The surface this nanobody covers lies on the PRC barrel domain of ribosome maturation factor RimM from Deinococcus radiodurans. Its strands expose methionine, leucine, valine and phenylalanine side chains along with an aspartate, bordered by loops and the end of the chain.

Target sequence: EGTFYYHDLRGLEVYGAGGERLGTVSDVMDAGHQDLLVVDYGGGTSFVPLQAPYVEVPLAGGKPGAVHLTADAPAGL

Starting nanobody: QLQLVESGGGLVQAGGSMRLSCAASRNIDFDLMGWHRQAPGKQRELVAKIFDRYTDYADSVKGRFTISRDNTKNTVYLQMNSLKVEDTAVYYCAANSFDEMQSYWGQGTQVTVSS

Every structure and binding effect here is computed, not measured. Numbering runs sequentially along each chain, without an antibody scheme. Each design is built on and compared with the baseline, the best one so far.

We begin with F30M, in CDR1. Per the model, binding moves neither up nor down to any real extent. The phenylalanine lies against target loop residues D30, A31 and G32, while methionine reaches only A31, so the ring's wider coverage seems to be worth little. We keep the starting baseline.

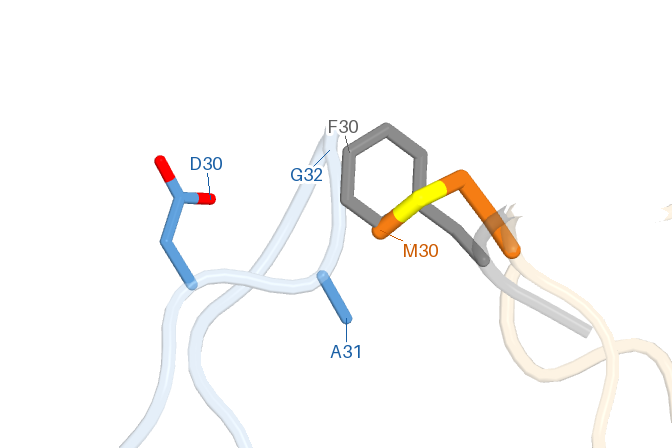
F30M beside target D30, A31 and G32, with the old side chain gray, the new one orange and the target's residues blue. In every panel, a dashed line is a polar contact in that particular model; a bond that most other predictions lack is treated as absent in the text.

Next is L32K+Y54I. Predicted verdict: a large loss. In the baseline, binder L32 touches target F47, and binder Y54, in CDR2, spreads over target M29, V38, T45 and F47. The variant cannot be placed reliably. Either a charge beside this greasy patch or the missing ring could be responsible.

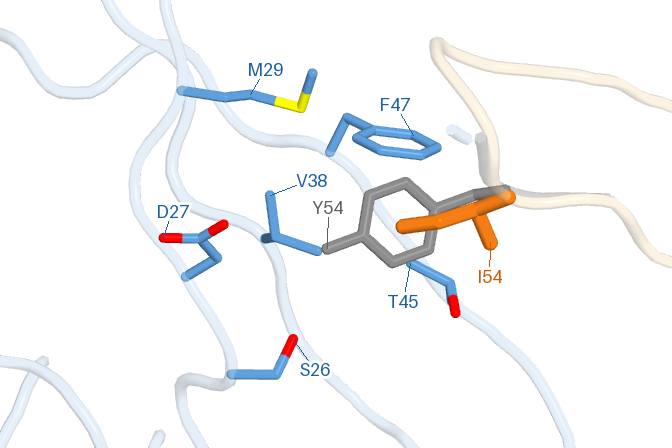
Y54I laid onto the earlier design's pose, near target M29, V38, T45 and F47.

Compared with the baseline, the binder carrying R53T+D56I shows a loss of predicted affinity. In CDR2, R53 forms a salt bridge with target D27, and D56 hydrogen-bonds to the backbone of target T45. The new pose is uncertain, but threonine has no charge and isoleucine has no polar side-chain group, so both links are probably gone.

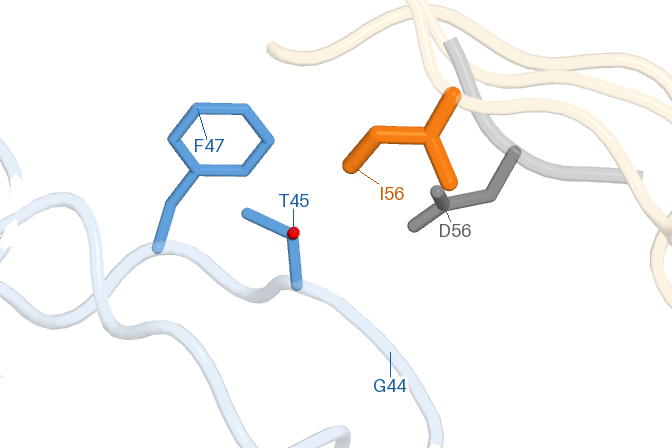
D56I with target G44, T45 and F47.

Modelled binding after F30W+L32M is about the same. Tryptophan stays on target A31 and G32, methionine keeps target F47 and adds L77, and binder D99 gains a hydrogen bond to target Q34. The new contacts bring no net benefit, so neither substitution is kept.

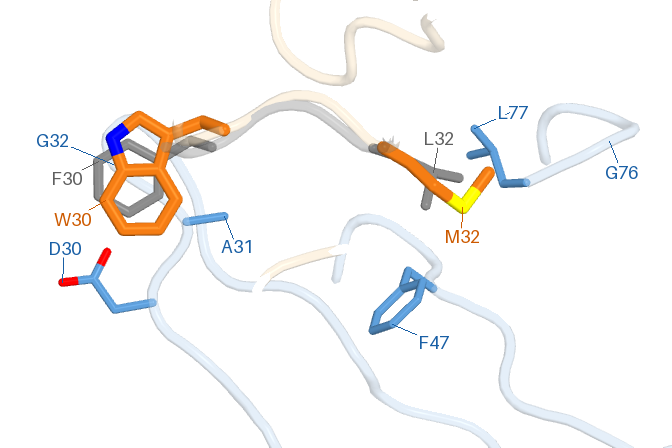
F30W+L32M with target A31, G32, F47 and L77.

With F98L, in CDR3, the model moves binding downward. F98 rests on target L36 and F47 while its backbone hydrogen-bonds to target Q34. No dependable pose emerges for leucine, which is also hydrophobic but may be too small to fill the ring's place.

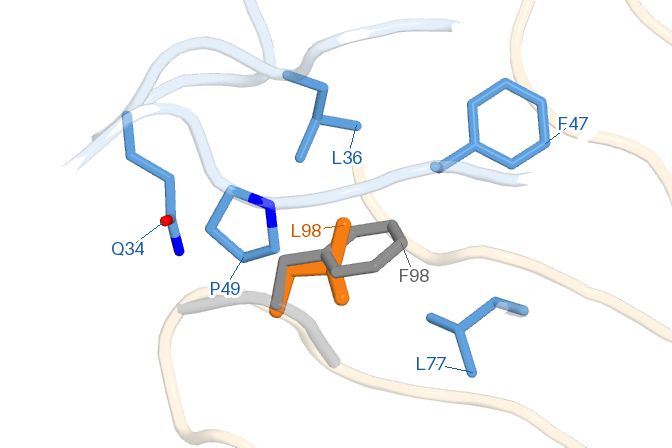
F98L among target Q34, L36, F47 and P49.

For N96Y+S103T, the computed verdict is a large gain. In CDR3, N96 only grazes target L77, whereas tyrosine lies against both G76 and L77. T103 brushes the same residues, where serine had no lasting contact, and binder D99 picks up a hydrogen bond to target Q34. Covering the target's tail with a ring is the likeliest explanation, though the two substitutions are not tested apart. This becomes the baseline.

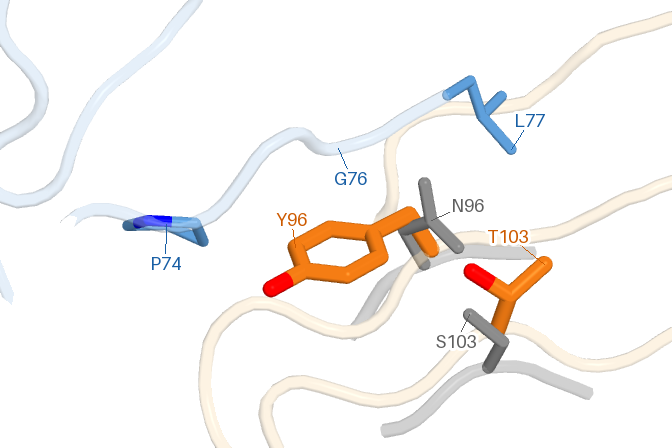
N96Y+S103T beside target P74, G76 and L77.

Against that baseline, the binder with F51L shows a gain in predicted affinity. This CDR2 phenylalanine touches target M29, L36 and F47. Leucine keeps only M29 and F47, and binder D99 loses a hydrogen bond to target H33. The contacts do not explain the improvement. L51 is carried forward.

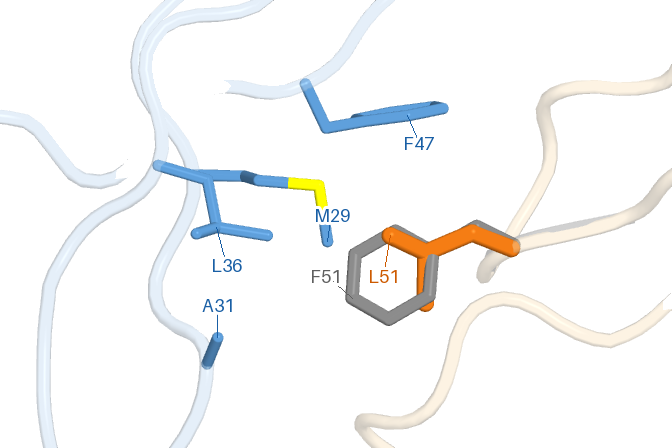
F51L with target M29, A31, L36 and F47.

Binding after F30H+M33Y is predicted to be weaker. Histidine keeps target A31 and G32 and adds a hydrogen bond to the G32 backbone. However, binder position 33 gives up its faint touch on target L77, framework H36 also loses L77, and binder Y54 and D56 no longer pack against target T45. These shifts may outweigh the contacts gained elsewhere.

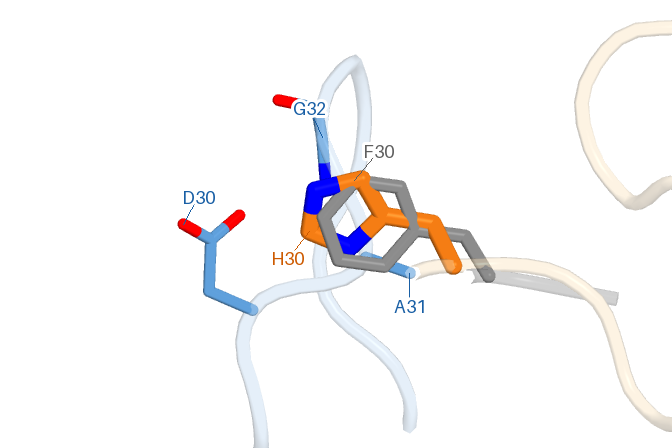
F30H next to target D30, A31 and G32.

After Y54F+M101I, modelled binding moves downward. Phenylalanine at binder position 54 retains most of the packing, but loses target T45 and, lacking a hydroxyl, the hydrogen bond to target D27. In CDR3, M101 rests on P74 and the target's own Y54, while isoleucine only skims that tyrosine. Binder Y96 also slips off target P74 and G76. Either substitution could account for the drop.

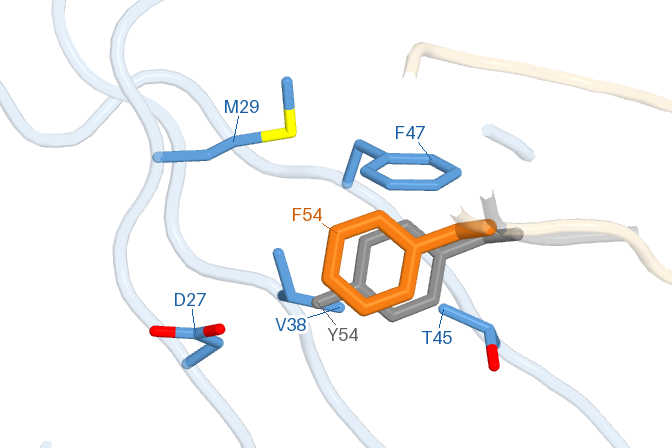
Binder Y54F with target D27, M29, V38, T45 and F47.

Now take F30N+Y96F. Predicted verdict: a gain. Asparagine trades contact with target G32 for a hydrogen bond to the backbone of target A31. F96 covers target P74, G76 and L77 just as tyrosine does, suggesting that the hydroxyl is dispensable here. Binder L32 also reaches target G76, and D99 regains its bond to target H33. The credit cannot be divided, and both substitutions join the baseline.

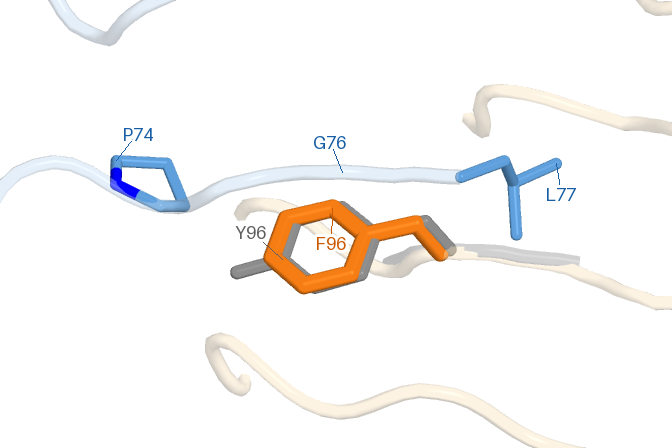
Y96F against target P74, G76 and L77.

Relative to this baseline, the N30D+K49L binder shows a loss of computed affinity. The new aspartate still touches target A31 but loses the backbone hydrogen bond, perhaps because it cannot donate one as asparagine can. In CDR2, leucine swaps the lysine's bond to the target T45 backbone for contact with target L77, apparently too little compensation.

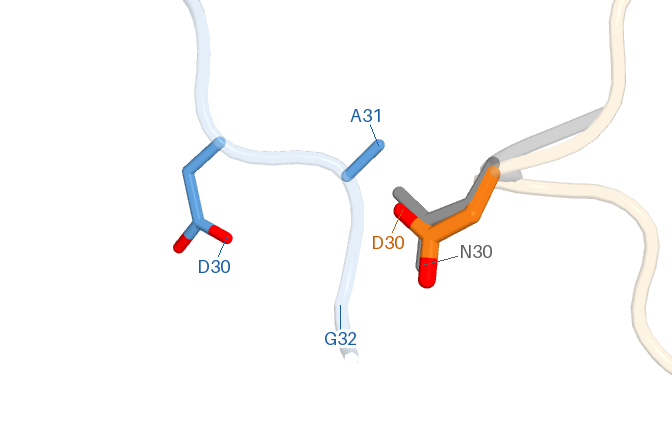
Binder N30D beside the target's D30, A31 and G32.

Predicted binding after R53N is much weaker. The salt bridge to target D27 disappears, and the short, neutral asparagine finds no stable partner. Binder L32 and F96 also lose contacts on the target's tail. Since this is a lone substitution, it suggests that the arginine helps hold the whole nanobody in position.

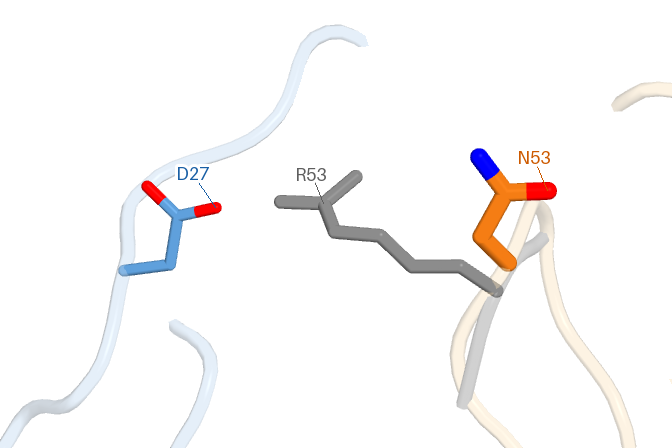
R53N with target D27.

Per the model, N30Y+L51R sends binding sharply downward. Tyrosine lies on target A31 and G32 without the asparagine's hydrogen bond. Arginine keeps target F47 and bonds to the backbone of target D30 but leaves M29, while binder F96 loses target P74 and G76. Rings at position 30 were tolerated earlier, so a charge on the hydrophobic patch is the likelier culprit.

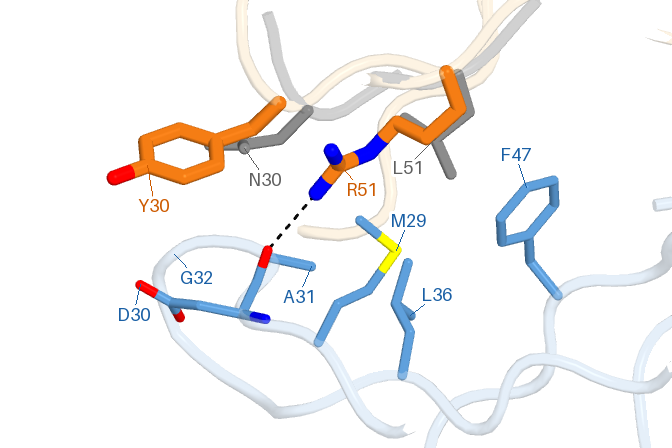
N30Y+L51R with target M29, D30, A31, G32 and F47.

On Y54N+M101Y, the model's verdict is a large loss. Binder Y54 spans the strands and bonds to target D27, while M101 sits against target Y54 and P74. The variant has no trustworthy pose. Asparagine is probably too small to replace the ring, and tyrosine may fit poorly where flexible methionine sat.

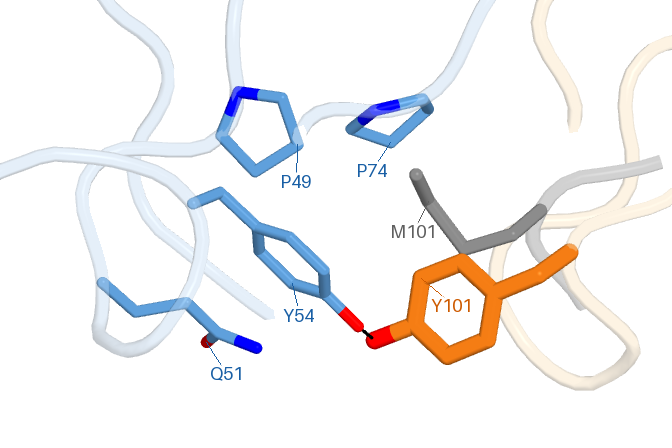
M101Y near the target's P49, Q51, Y54 and P74.

Compared with the baseline, the binder carrying D56Q+D99L shows lower predicted affinity. Glutamine preserves the contact with target G44 and the bond to the T45 backbone, but loses the packing against T45. Leucine still touches target H33, yet cannot make the aspartate's hydrogen bonds to H33 and Q34. That loop may prefer a polar partner, though either change could contribute.

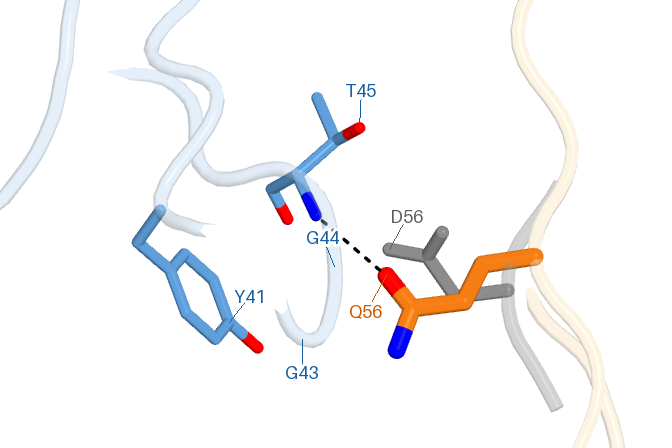
D56Q with target Y41, G43, G44 and T45.

Binding after L32F+F98T is expected to be much weaker. Both original residues meet target F47, with L32 also touching target G76 and L77, and F98 touching target L36 and P49. The model cannot settle on a pose. A ring at position 32 evidently fails to make up for the one removed at 98, and may add crowding.

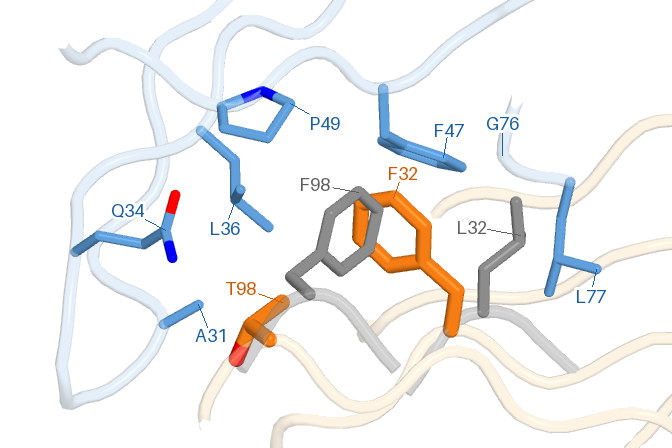
L32F+F98T among target L36, F47, P49, G76 and L77.

With F98N, computed binding moves steeply downward. A small polar amide replaces the ring that covers target L36, F47 and P49, and the resulting placement is uncertain. Together with the leucine result, this suggests that the site needs both bulk and hydrophobicity.

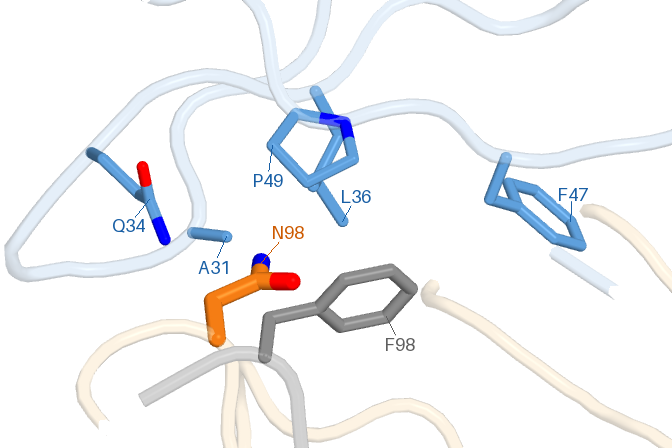
F98N with target Q34, L36, F47 and P49.

The best design overall is the baseline reached with F30N+Y96F. It differs from the start by F30N+F51L+N96F+S103T and is predicted to bind far better, with a confidently modelled interface.

Final nanobody: QLQLVESGGGLVQAGGSMRLSCAASRNIDNDLMGWHRQAPGKQRELVAKILDRYTDYADSVKGRFTISRDNTKNTVYLQMNSLKVEDTAVYYCAAFSFDEMQTYWGQGTQVTVSS

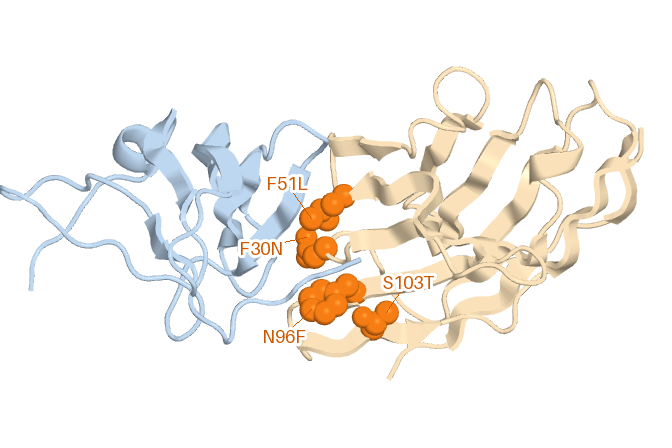
The final complex, with the target pale blue, the binder pale orange and the side chains that differ from the start as orange spheres.

So what does this target want? The predictions favor a hydrophobic center over target M29, L36, V38 and F47, supplied by binder L32, L51, Y54 and F98. Rings do best at 54 and 98, while leucine beats phenylalanine at 51. They also favor an aromatic residue at binder position 96, tested alongside T103, to cover target P74, G76 and L77, with binder M101 also reaching P74.

Around that center, the favored side chains are polar: binder R53 for target D27, K49 and D56 for the target T45 backbone, and D99 for target H33 and Q34. Binder position 30 is more forgiving, with asparagine in the best design. The predictions argue most directly against shrinking F98 or removing the R53 salt bridge. Paired substitutions also caution against replacing binder Y54, putting positive charges at 32 or 51, and trading the rim's hydrogen bonds for greasy side chains.